Editing a minibinder against a DUF3806 protein

The target is a DUF3806 domain-containing protein from Hyphomonadaceae.

Target sequence: MSQEFRGLTSEERAALESGLSLASRLADAAPPLTAAHVQDLYDTLSSQYPEYGEGIIAAGLAFGELLAQKVPLEWVRVKDEFGEETVLAIPDLKIFCSPVSMIQKRVRESARVSITDLCNAMASELQRMADSGEYDSRP

Starting binder sequence: GLSSEFRDYPRQEIRHGGYIFNVDKDVAEGLLTVYAYDAADADEDDVDPLHEMTAPAEEFSSYRAAAERAYAELMARQ

The predicted pose of the binder on its target:
């Protein structure tokens, strides 16, 4: 299945902003949140509140904002064989990652995570994917 | 269909030979997984991949090289 990207609807944009606002509230910090804020939020959620889905989504969105500071990414809605999700993408190159899914999985697995290392590794890989993309993948 | 509950990996679409390849990288494990689809099914929901390949990312100079190997494997099965 091909990746289909579209811009967020006003409702989807509002949900994104609401989630980022929740992340700031949970971190007790004004935006933009730092990697240290997201680290503390992740540690608290994964150890004490692993069933708090809304909070975990908020942490994922905040992690996505850190990533977007390092790579020119857009929040978009993607549809592929896994369904629909709000993700960060480079739409022209058909490249994306899901910061929410990344955080949700790691909380579910009770993983010890360095948010800085994860962000740096993911930013480097997205840039490598963009640099190695097709020269004439467009008609 | 695929049973992944979450999109944990960065993903790139590569088109080659009338097929679509979704290339996922598990950055932590250094593995690429490639899912192949017929380009005619580009807009179809709930389509199973025609082929799936997993291999160490270090074996490939690019994500296109991984898609091209998956294409060769797919052609050999037909």
């Amino acid at each position: 299945m091909s990746q289909e990207f579209r811009g967020l609807t006003s409702e989807e944009r509002a949900a994104l902003e609401s989630g980022l606002s929740l992340a700031s509230r949970l971190a007790d910090a004004a935006p933009p949140l730092t990697a240290a804020h997201v680290q503390d939020l992740y540690d608290t959620l994964s150890s004490q509140y692993p069933e708090y889905g809304e909070g975990i989504i908020a942490a994922g969105l905040a992690f996505g904002e850190l990533l977007a500071q390092k790579v020119p990414l857009e929040w978009v809605r993607v549809k592929d064989e896994f369904g629909e999700e709000t993700v960060l993408a480079i739409p022209d190159l058909k490249i994306f990652c899901s910061p929410v899914s990344m955080i949700q999985k790691r909380v579910r697995e009770s993983a010890r995570v360095s948010i800085t290392d994860l962000c740096n590794a993911m930013a480097s890989e997205l840039q490598r994917m963009a640099d190695s993309g097709e020269y004439d993948s467009r008609p | 269909g695929l049973s992944s509950e979450f999109r944990d990996y960065p993903r790139q679409e590569i088109r080659h030979g009338g097929y679509i390849f979704n290339v996922d990288k598990d950055v932590a494990e250094g593995l690429l997984t490639v899912y192949a689809y017929d380009a005619a099914d580009a807009d179809e929901d709930d389509v199973d991949p025609l082929h799936e390949m997993t291999a160490p990312a270090e074996e490939f100079s690019s994500y296109r090289a991984a898609a091209e190997r998956a294409y060769a494997e797919l052609m050999a099965r037909q």

Every structure and binding outcome described here is a computational prediction, not a measurement.

What happens when the binder takes the edits Asp8Lys, in a loop, and Asn22Glu, on its second strand? The candidate is far inferior by the score, and the starting sequence remains the working design. Asp8 forms salt bridges with the target's Lys105 and Arg106, while Asn22 hydrogen-bonds to the target's Glu81 and Met1 backbone. The candidate has no reliable placement on the target. Both edits would bring like charges together, so repulsion at either site could be responsible.

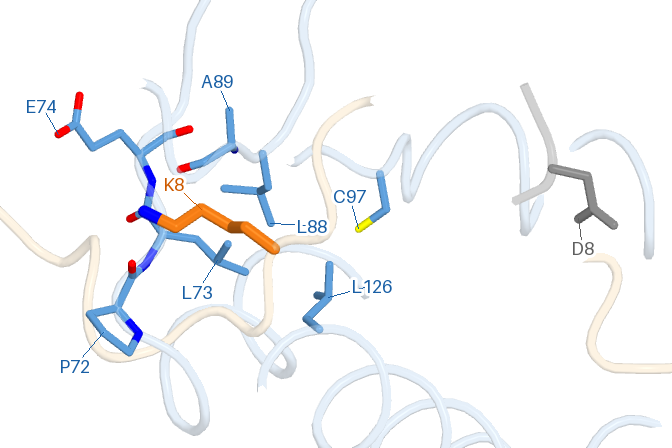
Asp8Lys, with the candidate overlaid on the earlier pose, shows the old side chain in gray, the new in orange, and target residues including Glu74, Leu88 and Cys97 in blue. These views use one predicted model apiece and draw its polar contacts as dashes; the text follows the consensus of the predictions, so the two can differ.

How do the loop edits Arg7Tyr and Ala42Asp fare? They are computed to be unfavorable and are dropped. The binder's Arg7 pairs with the target's Asp80 and Glu85 and rests against its Phe82 and Phe96, while Ala42 shares a backbone hydrogen bond with target Ser2. The new complex is too uncertain to read, but tyrosine lacks the positive charge that suits those two acids, a plausible cause.

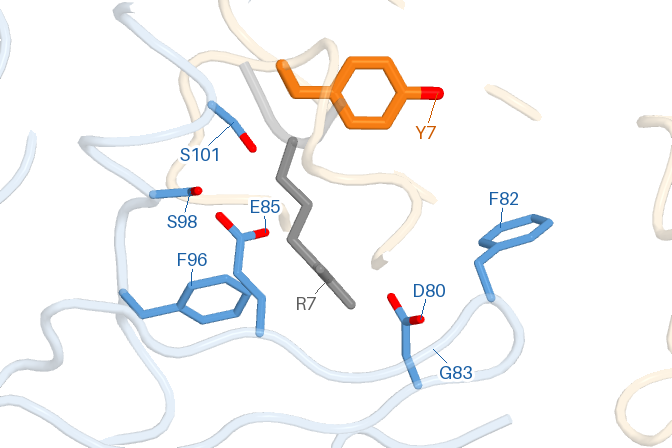
Arg7Tyr is shown with target residues Asp80, Phe82, Glu85 and Phe96.

What if Ala42Asp comes with Gln12Ile, on the first strand? This candidate is predicted to bind much more tightly and becomes the working design. Gln12 touches the target's Ile95, whereas isoleucine reaches both Ile95 and Met129, a natural hydrophobic match. Asp42 lies against target Ser2 and hydrogen-bonds to its backbone, and the binder's Tyr9 gains contact with target Phe82. Because the edits arrive together, neither can take sole credit.

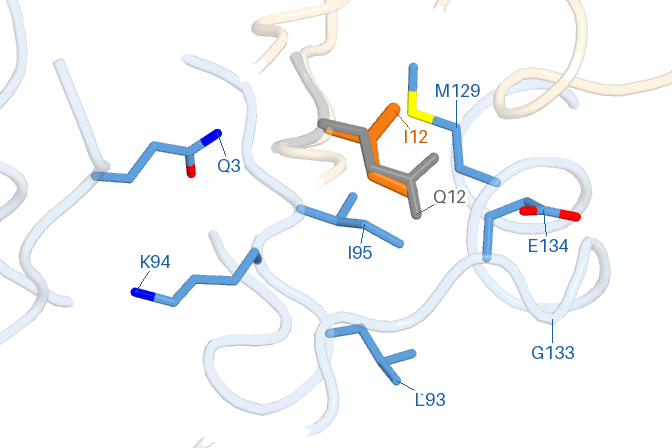
Gln12Ile appears with the target's Leu93, Lys94, Ile95 and Met129.

What does Arg11Asn do on the first strand? Its predicted effect is strongly negative, so arginine stays. Arg11 makes salt bridges to the target's Asp80 and Glu81, leans on its Gln3, Phe82 and Phe96, and joins Phe96 through a backbone hydrogen bond. With asparagine, no convincing complex emerges. A short, neutral side chain probably cannot replace arginine's reach and charge.

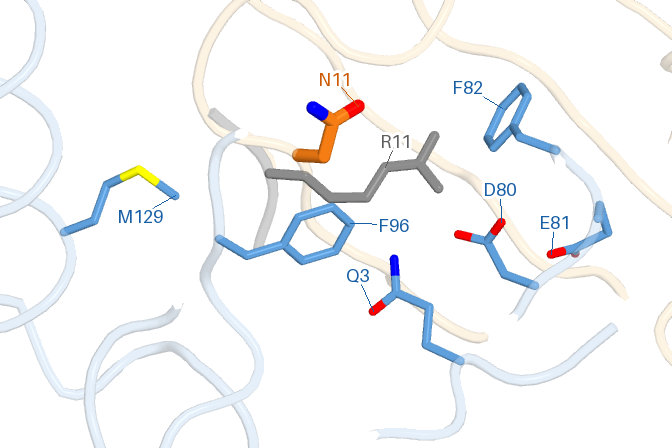
Arg11Asn is drawn with target residues Asp80, Glu81, Phe82 and Phe96.

How about Arg15Tyr on the first strand and Tyr35Met on the third? The pair is predicted to be harmless but no real gain, and is not kept. Binder position 15 trades a hydrogen bond to target Ser2 for contact with target Asp136 and Arg138. Met35 meets the target's Phe82, where tyrosine only grazed Glu81. Other contacts disappear, including binder Tyr9's with Phe82, so gains and losses may cancel.

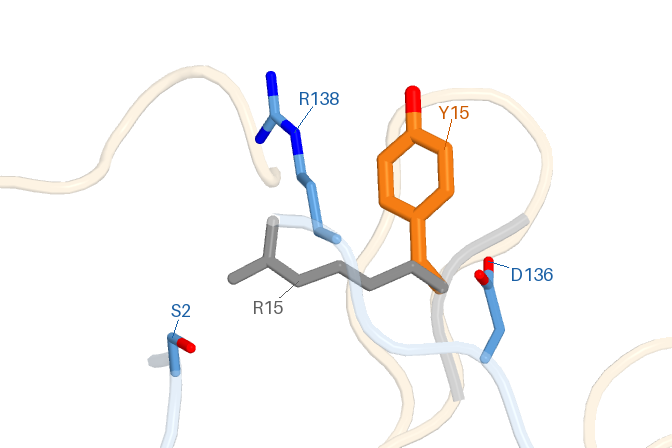
Arg15Tyr is shown with the target's Ser2, Asp136 and Arg138.

What follows from Glu5Arg in the opening loop and Ile12His on the first strand? The candidate is computed to be highly unfavorable and is set aside. Glu5's salt bridge to target Arg108 vanishes, and the arginine merely brushes target Phe82. His12 retains the target's Ile95 and adds its Tyr135 and a hydrogen bond to its Lys94 backbone, but gives up Met129. The lost charge pair, the altered packing or both could explain the drop.

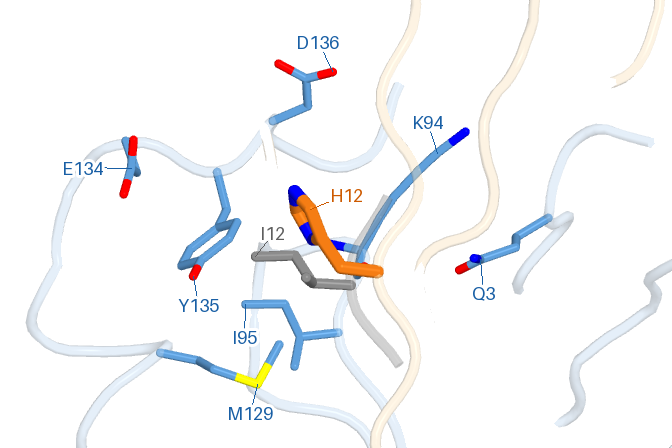
Ile12His appears with target residues Lys94, Ile95, Met129 and Tyr135.

Does Arg15Lys make a difference? It is about level by the score, and the working design stands. Lysine preserves the charge on this strand but loses the hydrogen bond to target Ser2 and finds no lasting partner. The binder's Leu2 and Ser4 also let go of target Phe82, which suggests that these contacts contribute little.

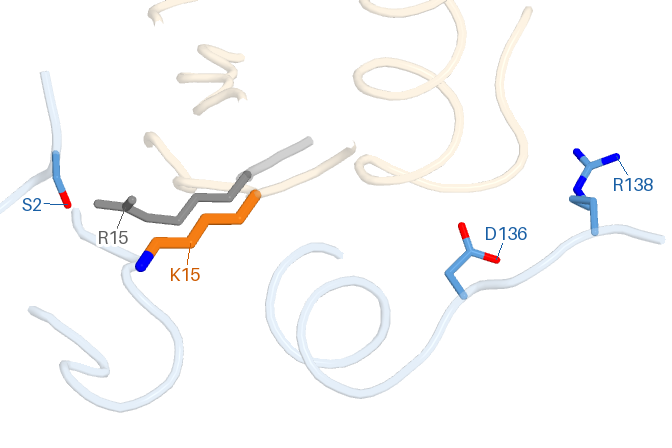
Arg15Lys is drawn with the target's Ser2, Asp136 and Arg138.

What comes of Pro10Val, on the first strand? The edit is predicted to be helpful and joins the working design. Proline touches the target's Met122, Glu125 and Met129; valine keeps both methionines and exchanges Glu125 for Leu126. The binder's Ile12 also gains target Tyr135. Valine probably fits this hydrophobic helix face better, and its branched side chain generally suits a strand better than proline's ring does.

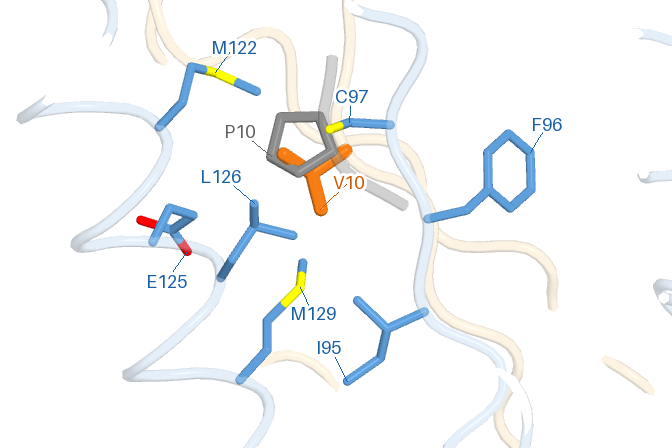
Pro10Val is shown with target residues Met122, Glu125, Leu126 and Met129.

How does Arg7Tyr fare alongside another loop edit, Glu44Tyr? The candidate is predicted to bind much more weakly, and neither edit is kept. Tyr7 lies against the target's Phe82 and Phe96 and hydrogen-bonds to its Asp80, but the salt bridges to Asp80 and Glu85 are gone. Tyr44 likewise swaps a salt bridge with target Lys79 for packing and hydrogen bonds, and the binder's Phe6 loses target Ser101, Gln104 and Lys105. The added contacts apparently cannot repay these losses.

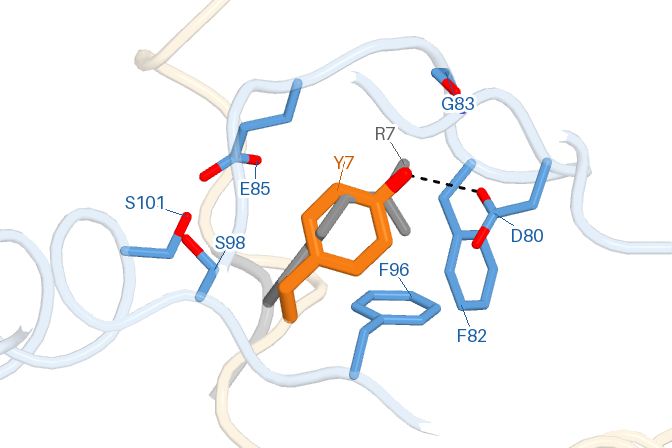
Arg7Tyr appears with the target's Asp80, Phe82, Glu85, Phe96 and Ser98.

What about Arg7Ala with the loop edit Ser62His? The predicted effect is negative, leaving the working design unchanged. Alanine is too short to do more than skim the site and cannot pair with the target's Asp80 or Glu85. His62 gives up serine's contact with target Glu134 and hardly reaches Arg128 and Ser132. The result fits a need for Arg7, though that edit is not isolated.

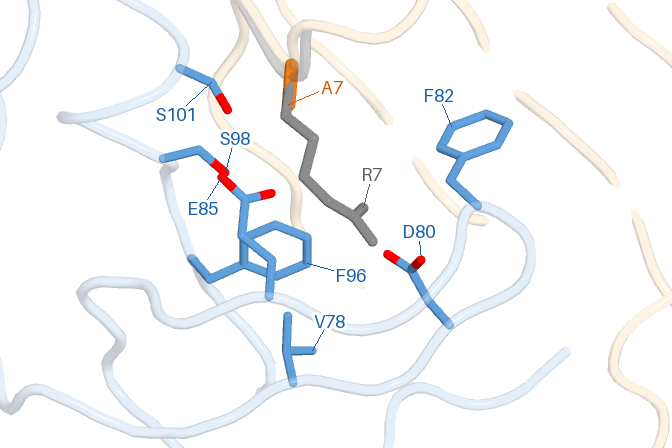
Arg7Ala is drawn with target residues Asp80, Glu85, Phe96 and Ser101.

What do Arg7His and Arg11Ala do together? They are predicted to be very harmful and are discarded. Both positions keep their backbone hydrogen bonds, to target Ser101 and Phe96 respectively, but lose their salt bridges to the target's Asp80, Glu81 and Glu85. A new bridge forms between binder Asp26 and target Lys105, yet it seems a poor substitute for engaging that acidic patch.

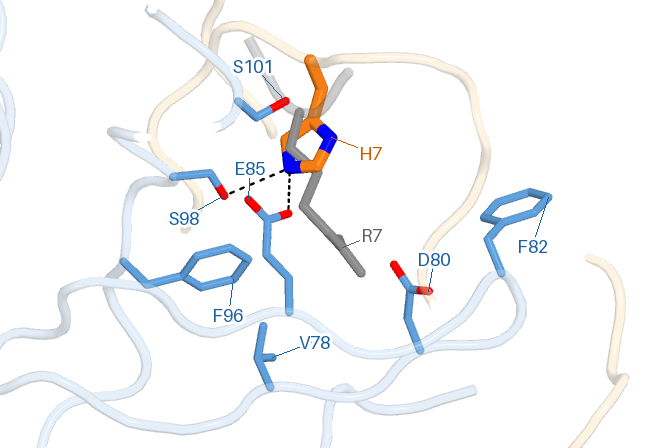
Arg7His is shown with the target's Asp80, Phe82, Glu85 and Ser101.

What happens with Ser4Pro in the opening loop and Ile12Gln, which restores the starting residue? The candidate is superior by the score, and both edits are carried forward. Pro4 touches target Phe82 as serine did, and the binder's Ser3 now joins it. Gln12 keeps isoleucine's contacts with the target's Ile95, Met129 and Tyr135 while adding a hydrogen bond to its Leu93 backbone. That bond or a stiffer loop may account for the gain; either way, isoleucine is not required here.

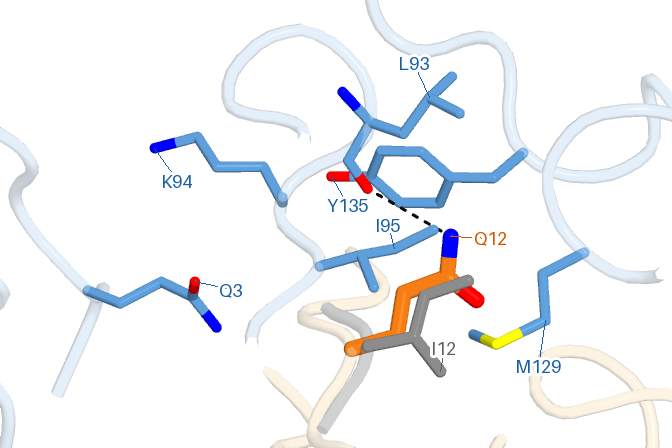
Ile12Gln appears with target residues Leu93, Ile95, Met129 and Tyr135.

How does the binder respond to Arg11Leu and the loop edit Asp45Met? The pair is computed to be strongly unfavorable and is left behind. No dependable binding arrangement is found. Asp45 has only glancing contact with the target's Met1 and Lys79, so suspicion falls mainly on position 11. Leucine could in principle pack against aromatic rings, but it offers no charge to target Asp80 and Glu81.

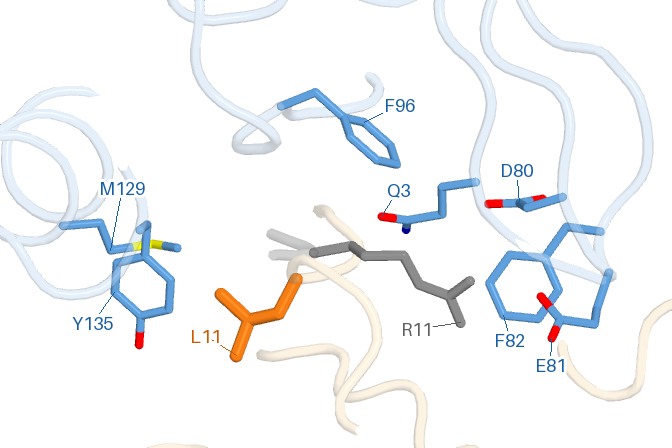
Arg11Leu is drawn with the target's Asp80, Glu81, Phe82 and Phe96.

What is the effect of the loop edits Glu44Arg and Ser61Thr? It is predicted to be roughly neutral, and neither is adopted. Before and after, binder position 44 just grazes target Met1, and position 61 does the same with target Arg128. Even a charge reversal seems to be tolerated at this fringe of the interface.

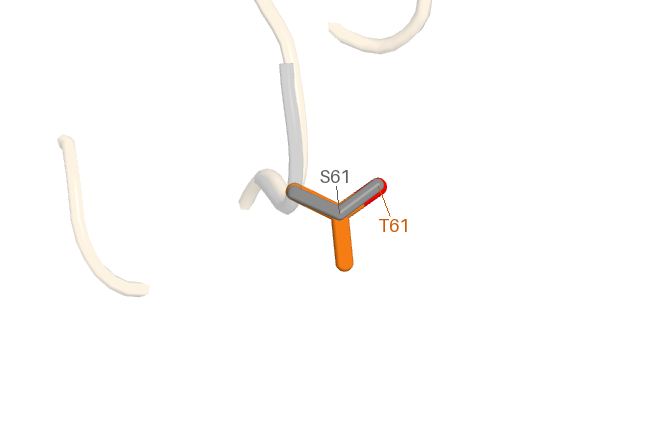
Ser61Thr is shown with no target residue near enough to draw.

Where do Arg11Phe and Glu13Asn, both on the first strand, lead? The candidate is far inferior by the score and is not retained. It cannot be placed on the target with any certainty. Phenylalanine removes the charge that pairs with target Asp80 and Glu81, and asparagine removes the one that pairs with target Lys94. Glu13 also hydrogen-bonds to the target's Ser2 and Gln3, so either edit could be costly.

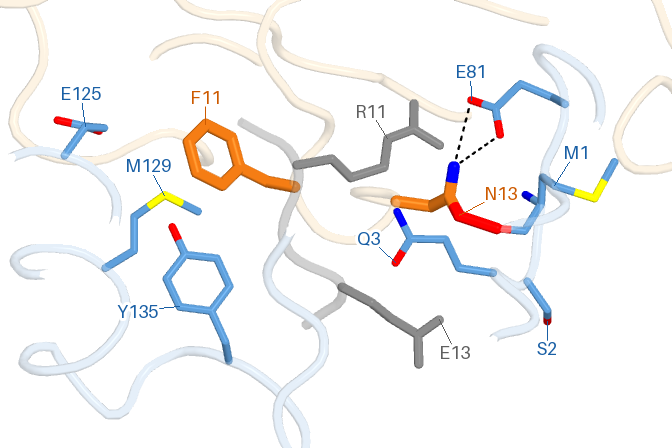
Arg11Phe and Glu13Asn appear with target residues including Ser2, Gln3, Glu81 and Tyr135.

Does Ser3Asn, in the opening loop, change anything? The candidate is predicted to bind about as tightly as the working design, which keeps its serine. Both side chains rest against the target's Phe82, suggesting that either small polar residue can supply this contact.

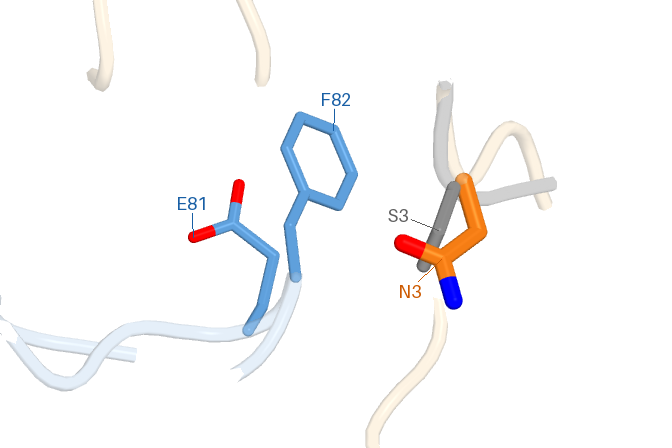
Ser3Asn is drawn with the target's Glu81 and Phe82.

What results from the strand edit Glu13Val with the loop edit Glu44Lys? The predicted effect is large and negative, so both are rejected. Val13 keeps the backbone hydrogen bond to target Lys94 but loses the salt bridge to it, along with hydrogen bonds to the target's Ser2 and Gln3. The binder's Arg7 also slips off target Phe82 and Phe96. Lys44, like glutamate, scarcely meets target Met1, making position 13 the likelier cause.

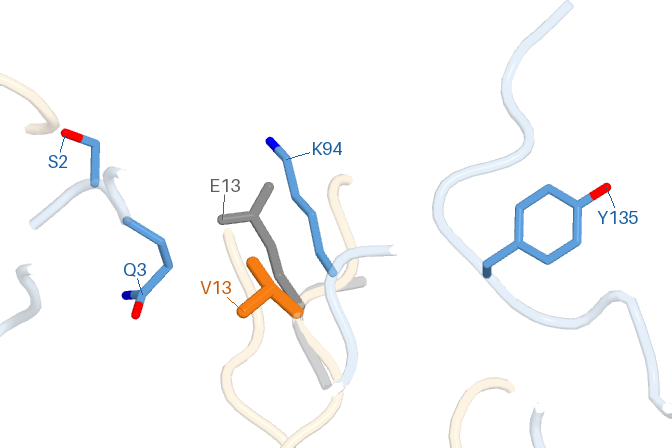
Glu13Val is shown with target residues Ser2, Gln3, Lys94 and Tyr135.

The best design overall differs from the start by Ser4Pro, Pro10Val and Ala42Asp. It is far superior to the starting binder by the score, and its interface is predicted with confidence.

Final binder sequence: GLSPEFRDYVRQEIRHGGYIFNVDKDVAEGLLTVYAYDAADDDEDDVDPLHEMTAPAEEFSSYRAAAERAYAELMARQ

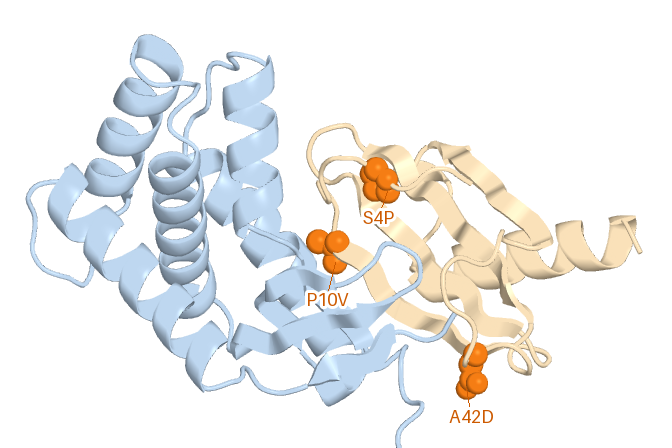
The whole final complex has the target in pale blue, the binder in pale orange, and the side chains that differ from the start as orange spheres.

For this target, the predictions favor a binder that presents arginines at positions 7 and 11 to the target's acidic Asp80, Glu81 and Glu85, with their long side chains lying against its Phe82 and Phe96. Every candidate that replaces either arginine falls behind, although only Arg11 is tested alone. They also favor acidic residues at binder positions 5, 8 and 13, facing the target's Arg108, its Lys105 and Arg106, and its Lys94, respectively. That evidence comes from paired edits and is less direct.

Along the binder's first strand, positions 11 and 13 make backbone hydrogen bonds to the target, and position 10 is best served, among the residues tried, by a hydrophobic valine against target Met122, Leu126 and Met129. Binder position 12 accommodates glutamine or isoleucine over target Ile95. The binder's Pro4 and Asp42 each arrive in a favorable pair, but their own contributions are unresolved, and Asp42 shows no steady contact in the final complex. Binder positions 3, 15, 35, 44 and 61 appear to allow some variation. What the predictions discourage is removing or reversing the charges in the central salt bridges, even when the replacement brings extra packing.